Our target is the enhancer of rudimentary homolog from Naegleria.

Here is its sequence: MSKGHSILLVQFEKSAQSRTYFDYESVSEMADGVCKLFERSLKKINSSKSKVQYSVADLHDWIDRLTDITCLTFKDAAYIPHDRDWIKKTVYNHLKKTVEKANKSNNNNN

And here is the starting antibody Fv, numbered sequentially along each chain: VH: QVQLVQSGAEVKKPGASVKVSCKASGYTFINFDVSWVRQAPGQGIEWMGWIGPLLGTSNYAQKVQGRVTMTTDRSTSTAYMDLRSLRSDDTAVYYCARGRYNGVGSSSYDYGMDVWGQGTTVTVSS VL: DVVMTQSPLSLPVTLGQPASISCRSSQSNPWLRWYANYNWFQQRPGQSPRRLIYKVSNRASGVPDRFSGSGSGTDFTLKISRVEAEDVGFYYCMQHTLVSSTFGGGTKVEIK

Predicted starting complex, target first:
Amino acid sequence: MSKGHSILLVQFEKSAQSRTYFDYESVSEMADGVCKLFERSLKKINSSKSKVQYSVADLHDWIDRLTDITCLTFKDAAYIPHDRDWIKKTVYNHLKKTVEKANKSNNNNN
Amino acid sequence: QVQLVQSGAEVKKPGASVKVSCKASGYTFINFDVSWVRQAPGQGIEWMGWIGPLLGTSNYAQKVQGRVTMTTDRSTSTAYMDLRSLRSDDTAVYYCARGRYNGVGSSSYDYGMDVWGQGTTVTVSS
Amino acid sequence: DVVMTQSPLSLPVTLGQPASISCRSSQSNPWLRWYANYNWFQQRPGQSPRRLIYKVSNRASGVPDRFSGSGSGTDFTLKISRVEAEDVGFYYCMQHTLVSSTFGGGTKVEIK
């Protein structure tokens, strides 16, 4: 297993049948995956619209309301478990970095 | 002290635009959404939308969708609400309020609106 | 789409007596009802709104303990155990569900 390989374990609803997992090649890809899961959930709820903008608080509210969420990251020949709060922080940093990159791209006008 | 100070009263004609400012002090501006509501004379409070300075994202109430733009200026810790194509039923007191915390460890169950501006009266008359 | 219905619209109360205001959400989707976050606001005459209750039953900072919130599902209540003269004004419930918010129509509390 490569360093940073991540397994995201999610239970979306009370029913155990809603348990699933996703695997990602890096923590960054896992963070993006969590955002995409949330965006898909928003789209299901608001089926009449093609885009729904959200704040970090909306995303964190959604993460906190999942029945269960855990991330395992590969480090030093083992998978290290991370809780909901770690996932919220990781996704926050991912979104912040993404906005910073977009802003720098827009400032390339000379 | 945490404070939101809004721009002064405006008198506008139908079809014009108004831009209300909301200057924040006493807290880290980028870490909180800014919400906007309005209250027509003798009426209840109507939610208009919010903007998040961190991501630059916003969401508007359907009644004003297409006519409103909410923005922020991080360098001055100021939020703006721009309402276009004004009509007489836009006459109201407009309030900004500090929204939800968006930093690390944000509370998922606290919508914010804990600190309010003093209000800005906008009158739309011919 | 969501309508927040407050009852009563006007509430004359005797000083020192209890008062109760009801709020009902029209949210029909059970999943969105689970995400709903319910709040109460006070607006005294000539003043900006002030947050009283958040997350159904949590008192905001500086709010006297005579104010309490309760409820579940789509039905929520604000109670004032002993009304004081300073409690005159309008009271609004608010529902937040994910990315949007809706205020109730308001209840006027006045001393009789």
């Amino acid at each position: 297993m490569s360093k940073g390989h991540s397994i995201l374990l999610v239970q979306f609803e009370k029913s155990a049948q809603s348990r699933t997992y996703f695997d990602y090649e890096s923590v960054s890809e896992m963070a993006d995956g969590v955002c995409k899961l949330f965006e898909r959930s928003l789209k299901k709820i608001n089926s009449s619209k093609s885009k729904v903008q959200y704040s970090v608080a909306d995303l964190h509210d959604w993460i906190d309301r999942l029945t269960d969420i855990t991330c395992l990251t590969f480090k030093d020949a083992a998978y290290i478990p991370h809780d909901r709060d770690w996932i919220k922080k990781t996704v926050y940093n991912h979104l912040k970095k993404t906005v910073e990159k977009a802003n720098k791209s827009n400032n390339n006008n000379n | 002290q945490v404070q939101l100070v809004q721009s002064g009263a405006e008198v506008k004609k139908p079809g014009a635009s108004v831009k209300v400012s909301c200057k924040a002090s006493g807290y880290t501006f980028i870490n909180f959404d800014v919400s906007w509501v309005r209250q027509a004379p003798g009426q209840g409070i109507e939610w208009m939308g919010w903007i998040g300075p961190l991501l630059g994202t916003s969401n508007y109430a359907q009644k004003v969708q297409g006519r409103v733009t909410m923005t922020t200026d991080r360098s001055t810790s100021t939020a703006y609400m721009d309402l276009r194509s004004l009509r007489s039923d836009d006459t109201a007191v407009y309030y900004c309020a500090r929204g939800r915390y968006n930093g690390v460890g944000s509370s998922s169950y606290d919508y914010g609106m804990d600190v309010w501006g003093q209000g800005t009266t906008v009158t739309v008359s011919s | 789409d969501v309508v927040m219905t407050q009852s009563p619209l006007s509430l004359p109360v005797t000083l020192g007596q209890p008062a109760s205001i009801s709020c009902r959400s029209s949210q029909s989707n059970p999943w969105l009802r689970w995400y709903a976050n319910y709040n109460w606001f006070q607006q005294r005459p000539g003043q900006s709104p002030r947050r009283l209750i958040y997350k159904v039953s949590n008192r905001a900072s500086g709010v006297p303990d005579r104010f309490s919130g309760s409820g579940s599902g789509t039905d929520f209540t604000l109670k004032i155990s002993r009304v004081e003269a300073e409690d005159v004004g309008f009271y609004y419930c608010m529902q937040h569900t994910l990315v949007s918010s809706t205020f109730g129509g308001g209840t006027k509390v006045e001393i009789k």

Every structure and outcome you will meet is computed, with designs scored on their predicted interfaces and nothing measured at the bench.

We begin with two mutations at once, heavy-chain Asp33Lys + light-chain Val99Arg. The aspartate, in CDR-H1, hydrogen-bonds to the target's Ser55, and the valine, in CDR-L3, rests against the target's Val52 and Tyr54. The pair is predicted to be very harmful, so we keep the starting design. The variant has no reliable pose to inspect. Long, positive side chains may suit neither a short hydrogen bond nor a nonpolar patch, but we cannot divide the blame between them.

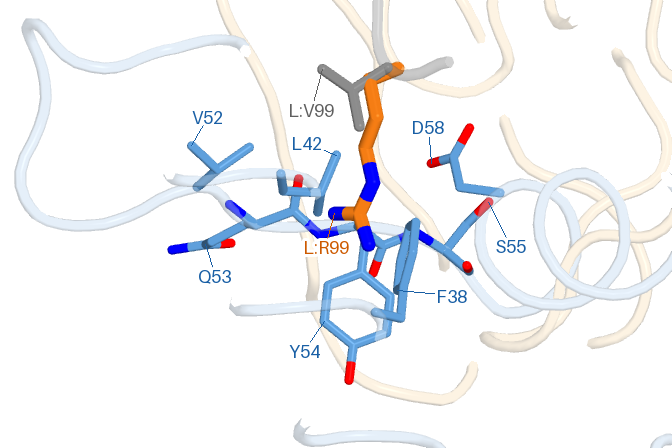
Light-chain Val99Arg is overlaid on the earlier pose near the target's Val52, Tyr54 and Asp58, with the old side chain gray, the new one orange and target residues blue. The close-ups each come from a single predicted structure, whose polar contacts are dashed; the text counts only contacts that most of the models share.

Trial 2 is heavy-chain Arg100His, in CDR-H3. This arginine lies against the target's Ala57 and forms a salt bridge with its Asp58. The variant is expected to be a much weaker binder, and we leave it behind. Its placement on the target is uncertain, but histidine is shorter than arginine and mostly uncharged, so losing the salt bridge is a likely cause.

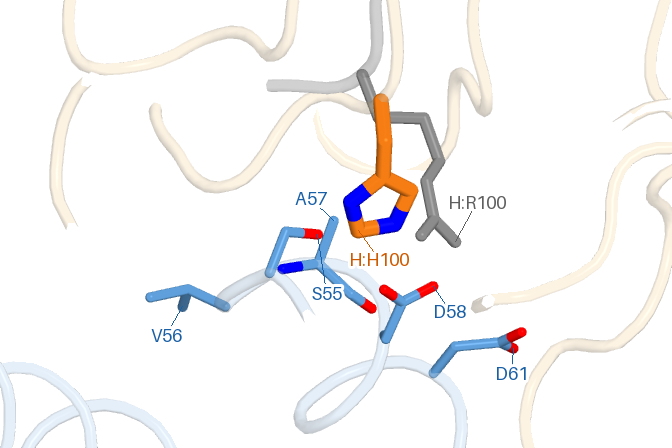
Heavy-chain Arg100His is overlaid on the earlier pose beside the target's Ala57, Asp58 and Asp61.

Trial 3 takes us to CDR-H2, with heavy-chain Thr57Ile. The threonine touches the target's Gln53 and hydrogen-bonds to the backbone of its Tyr54. By the score, the result is far inferior to the starting design, and it yields no trustworthy pose. Isoleucine keeps threonine's branched shape but has no hydroxyl, which suggests that the hydrogen bond matters here.

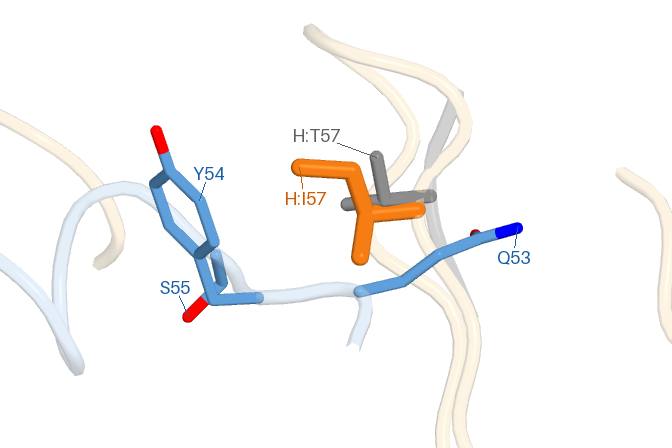
Heavy-chain Thr57Ile is placed on the earlier pose with the target's Gln53, Tyr54 and Ser55.

In trial 4 we have heavy-chain Asn102Arg. This CDR-H3 asparagine hydrogen-bonds to the target's Ser55 and to the backbone of its Val56 and Ala57, while nestling against those last two residues. The mutation is predicted to be very harmful, and asparagine stays. We cannot read new contacts with any confidence. Arginine can donate hydrogen bonds too, but it is probably too long to make them where the compact amide does.

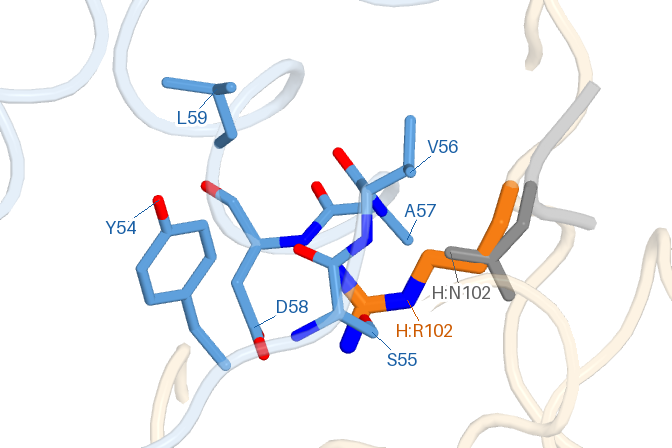
Heavy-chain Asn102Arg is overlaid on the earlier pose along the target's Ser55, Val56 and Ala57.

Trial 5 stays in the same loop with heavy-chain Tyr111Arg. The tyrosine has no consistent contact with the target. This variant is superior by the score and becomes the best design so far. The arginine has no consistent contact either, so contacts do not explain the gain. The target's Asp61 and Asp64 lie nearby, and a longer-range attraction between charges is one possibility.

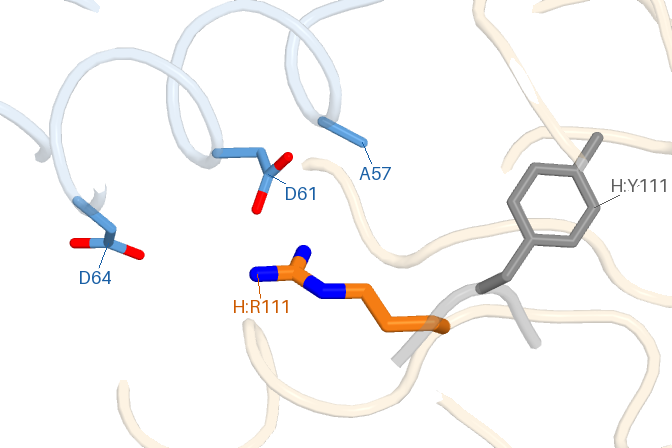
Heavy-chain Tyr111Arg appears with the target's Ala57, Asp61 and Asp64.

Carrying that arginine forward, we come to trial 6, light-chain Val99Phe. In the current design, the valine leans on the target's Val52. The variant is expected to be a weaker binder, so we keep valine. Phenylalanine actually touches more of the target, reaching Leu42 and Asn46 as well as Val52. More contact evidently need not mean a better fit, and since the arginine tried here was also large, this position may favor a small side chain.

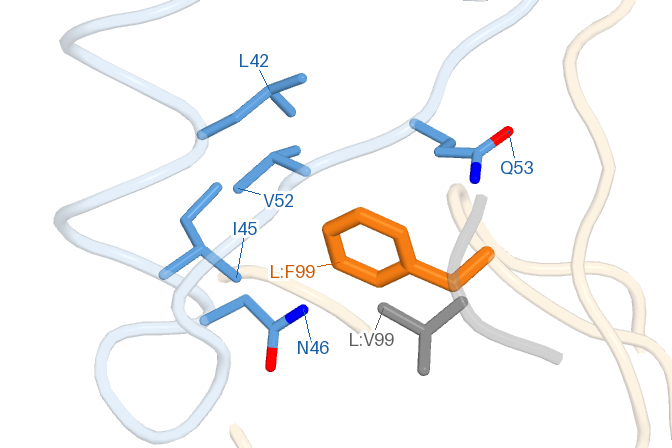
Light-chain Val99Phe is shown among the target's Leu42, Asn46 and Val52.

Trial 7 is heavy-chain Leu55His. From CDR-H2, this leucine sits against the target's Ser55, Val56 and Leu95. The result is far inferior by the score and is set aside. No dependable pose emerges, but a polar ring is plausibly a poor partner for the target's nonpolar valine and leucine.

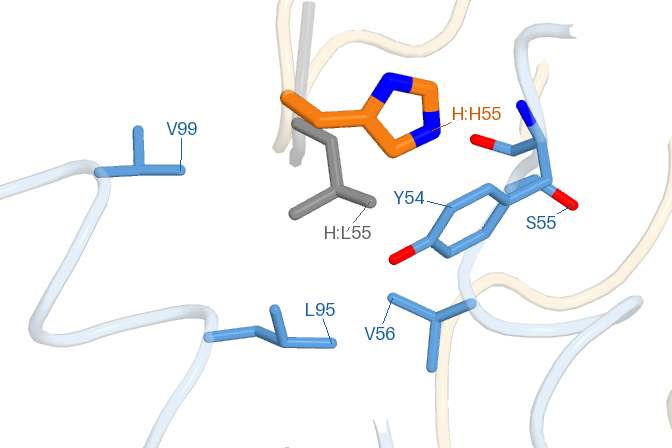
Heavy-chain Leu55His is superimposed on the earlier pose near the target's Val56, Leu95 and Val99.

Trial 8, heavy-chain Leu55Phe, offers those same target neighbors a nonpolar ring in place of leucine. It too is predicted to be very harmful, again without a convincing pose, and leucine remains. So polarity cannot be the whole story. What histidine and phenylalanine share is a flat, rigid ring, and I would infer that this spot needs leucine's branched aliphatic shape.

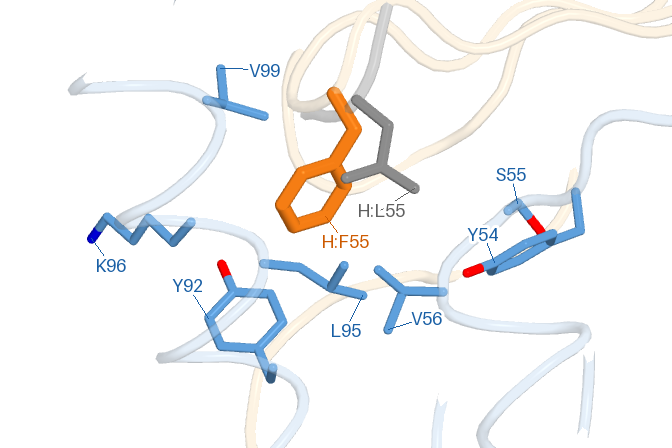
Heavy-chain Leu55Phe is drawn with the target's Val56, Tyr92, Leu95 and Val99.

For trial 9, the mutation is heavy-chain Asn102Trp. Recall that this asparagine hydrogen-bonds along the target's Ser55, Val56 and Ala57. The variant is expected to be a much weaker binder than the best design so far, and we drop it. Where it would sit is unclear, but the bulky indole probably cannot fit the space or reproduce the amide's bonds.

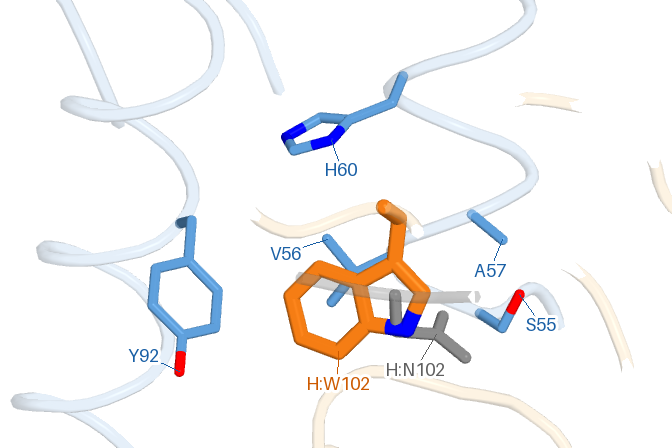
Heavy-chain Asn102Trp appears beside the target's Ser55, Val56, Ala57, His60 and Tyr92.

Trial 10 combines heavy-chain Thr57Gln + light-chain Trp31His. The threonine contacts the target's Gln53 and bonds to its Tyr54 backbone, while the CDR-L1 tryptophan only grazes the target's Ser41 and Ile45. The pair is inferior by the score and is not kept. Glutamine still touches the target's Gln53 but loses the backbone bond, histidine makes no lasting contact, and heavy-chain Leu55 loses its contact with the target's Ser55. The missing hydrogen bond fits our reading of trial 3, although either mutation could be responsible.

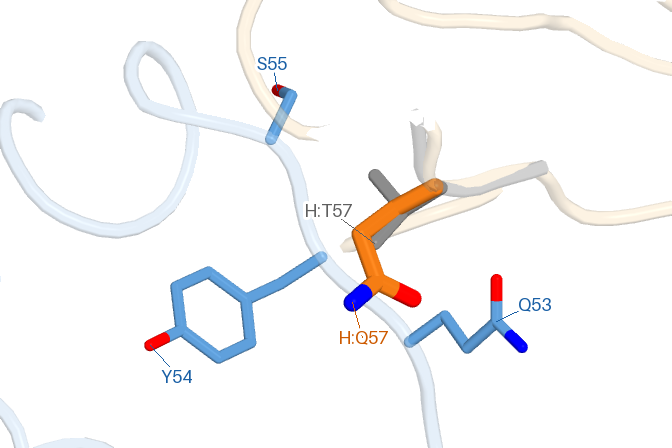
Heavy-chain Thr57Gln is shown with the target's Gln53, Tyr54 and Ser55.

Trial 11 is heavy-chain Asn102Lys, putting a flexible amine where the amide bonds to the target's Ser55 and the backbone just beyond it. This is predicted to be very harmful, so asparagine stays, and once more we get no reliable pose. Arginine, tryptophan and lysine are all larger than asparagine, and all lack its side-chain oxygen. The likely requirement is a precise combination of size and hydrogen-bond geometry.

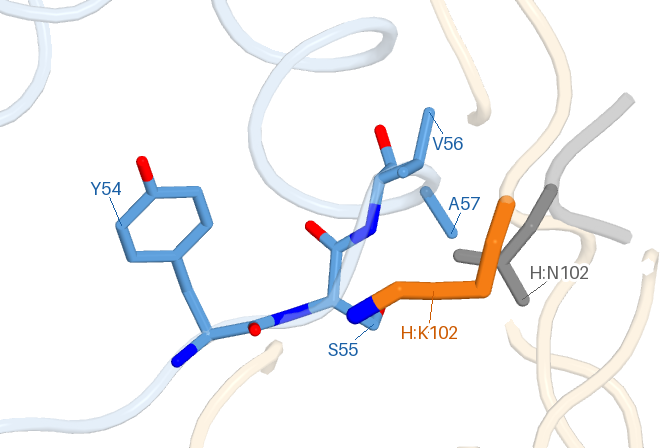
Heavy-chain Asn102Lys is laid over the earlier pose alongside the target's Ser55, Val56 and Ala57.

With trial 12 we turn to light-chain Trp34Arg, in CDR-L1. The tryptophan lies against the target's Arg65 and hydrogen-bonds to it through its own backbone. The variant is expected to be a stronger binder and becomes the best design so far. The new arginine gives up the packing but keeps that bond, adds another to the backbone of the target's Arg65, and forms a salt bridge with the target's Glu13. Reaching this previously unused negative charge is a likely source of the gain.

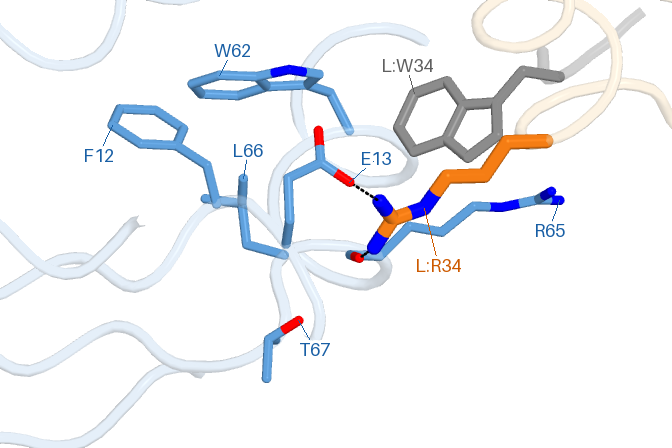
Light-chain Trp34Arg is drawn with the target's Phe12, Glu13, Trp62 and Arg65.

Both new arginines are in place for trial 13, light-chain Val56Leu. This CDR-L2 valine has no regular partner on the target. The mutation is predicted to be harmless but brings no clear gain, so we do not adopt it. Leucine also stays clear of the target, which probably explains the tolerance. Elsewhere, heavy-chain Ser106 picks up a hydrogen bond to the target's His60, with no evident benefit.

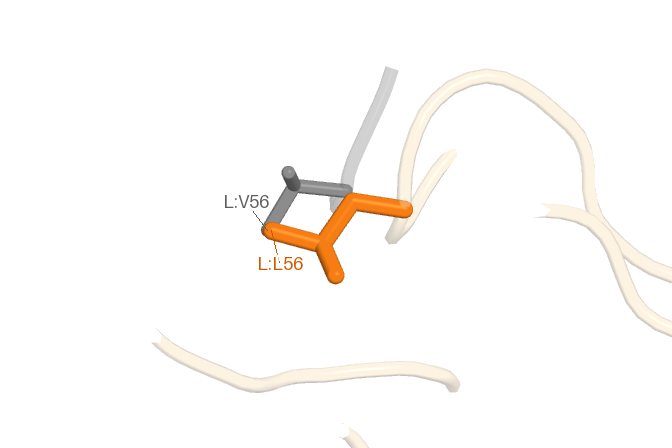
Light-chain Val56Leu is shown with no target residue close enough to draw.

Trial 14 changes two glycines in CDR-H3, heavy-chain Gly105Asp + Gly112Tyr. The first just brushes the target's Lys88, and the second has no persistent contact. Together the mutations are predicted to be helpful, and both join the best design so far. Neither new side chain holds on to the target, yet contacts appear elsewhere. Heavy-chain Leu55 reaches the target's Val99, heavy-chain Tyr109 meets the target's Lys88, and light-chain Tyr35 meets the target's Asp61. Replacing flexible glycines may settle the loop and adjust how the antibody sits, but we cannot credit either mutation alone.

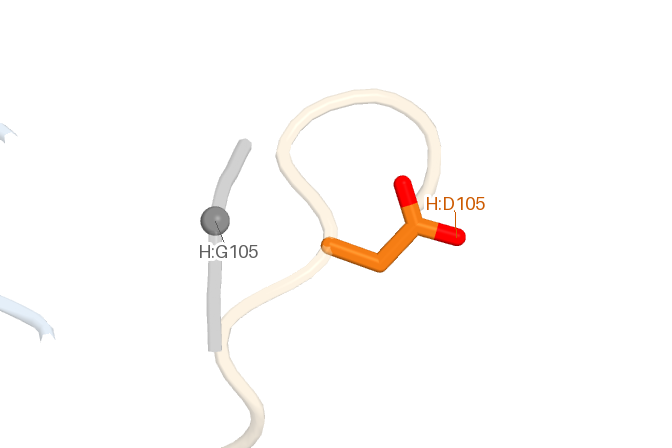
Heavy-chain Gly105Asp appears without target residues, as none lies within drawing range.

Trial 15 is heavy-chain Ser107Glu, at another CDR-H3 position with no stable target contact. The variant is about equal by the score, and we keep serine. Glutamate finds no partner either. Heavy-chain Leu55 loses its new contact with the target's Val99, which suggests that this contact alone does not account for the previous gain.

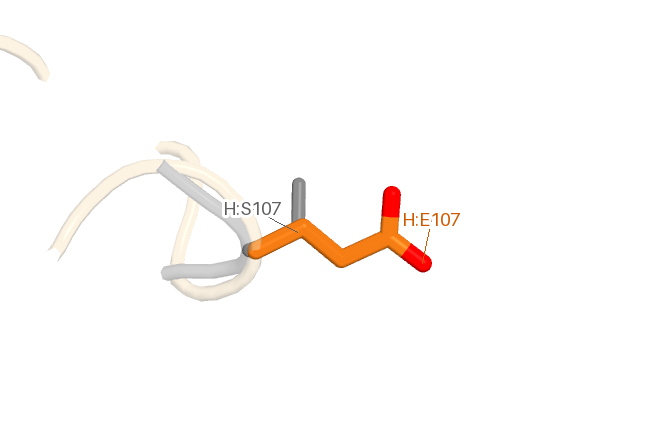
Heavy-chain Ser107Glu is pictured with no target residue near enough to include.

Trial 16 is heavy-chain Ser58Asn, in CDR-H2, where the serine's backbone hydrogen-bonds to the target's Gln53. The mutation is predicted to be harmless, with no clear advantage, and is not carried forward. Asparagine makes the same bond, presumably because a backbone interaction depends little on the side chain. Light-chain Arg34 loses its bond to the backbone of the target's Arg65, apparently at little cost.

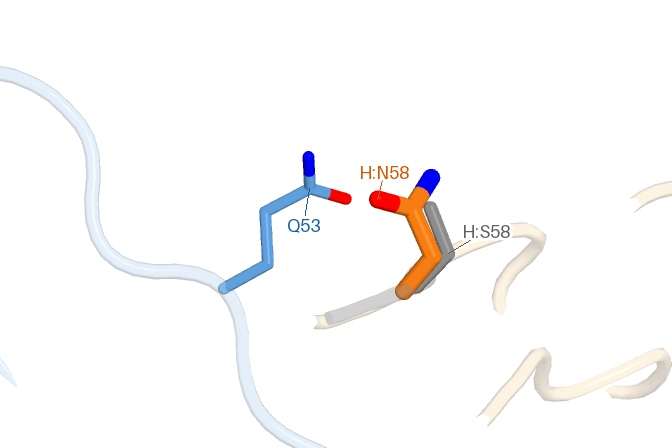
Heavy-chain Ser58Asn is shown next to the target's Gln53.

The best design overall is therefore the one from trial 14, carrying heavy-chain Gly105Asp + Tyr111Arg + Gly112Tyr and light-chain Trp34Arg. It is far superior to the starting design by the score, and its interface is predicted with confidence.

Here is its sequence: VH: QVQLVQSGAEVKKPGASVKVSCKASGYTFINFDVSWVRQAPGQGIEWMGWIGPLLGTSNYAQKVQGRVTMTTDRSTSTAYMDLRSLRSDDTAVYYCARGRYNGVDSSSYDRYMDVWGQGTTVTVSS VL: DVVMTQSPLSLPVTLGQPASISCRSSQSNPWLRRYANYNWFQQRPGQSPRRLIYKVSNRASGVPDRFSGSGSGTDFTLKISRVEAEDVGFYYCMQHTLVSSTFGGGTKVEIK

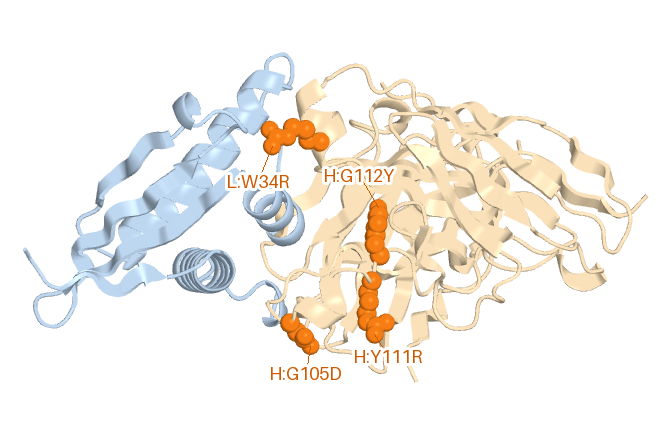
The whole final complex shows the target in pale blue and the binder in pale orange, with side chains that differ from the start as orange spheres.

So what does this target want from a binder? Above all, the predictions favor compact polar side chains along the target's stretch from Gln53 to Ala57. Heavy-chain Thr57 and Asn102 hydrogen-bond to its backbone, and heavy-chain Asp33, tested only in a pair, bonds to its Ser55. They also favor long, positive side chains where an acid is within reach, with heavy-chain Arg100 meeting the target's Asp58 and Asp61, and light-chain Arg34 meeting its Glu13.

Around those bonds, they favor nonpolar side chains of matching shape: leucine at heavy-chain 55 against the target's Val56 and Leu95, and a small valine at light-chain 99 against its Val52 and Tyr54. Heavy-chain Trp50, Leu54 and Val104 and light-chain Trp31, Leu32 and Tyr35 add further packing, though no trial isolates their contributions.

By these predictions, you should avoid rings at heavy-chain 55, larger residues at heavy-chain 102 or light-chain 99, and giving up the hydroxyl at heavy-chain 57 or the arginine at heavy-chain 100. The room for predicted improvement lies around that core, in a charge pair made from CDR-L1 and in CDR-H3 positions that scarcely touch the target themselves.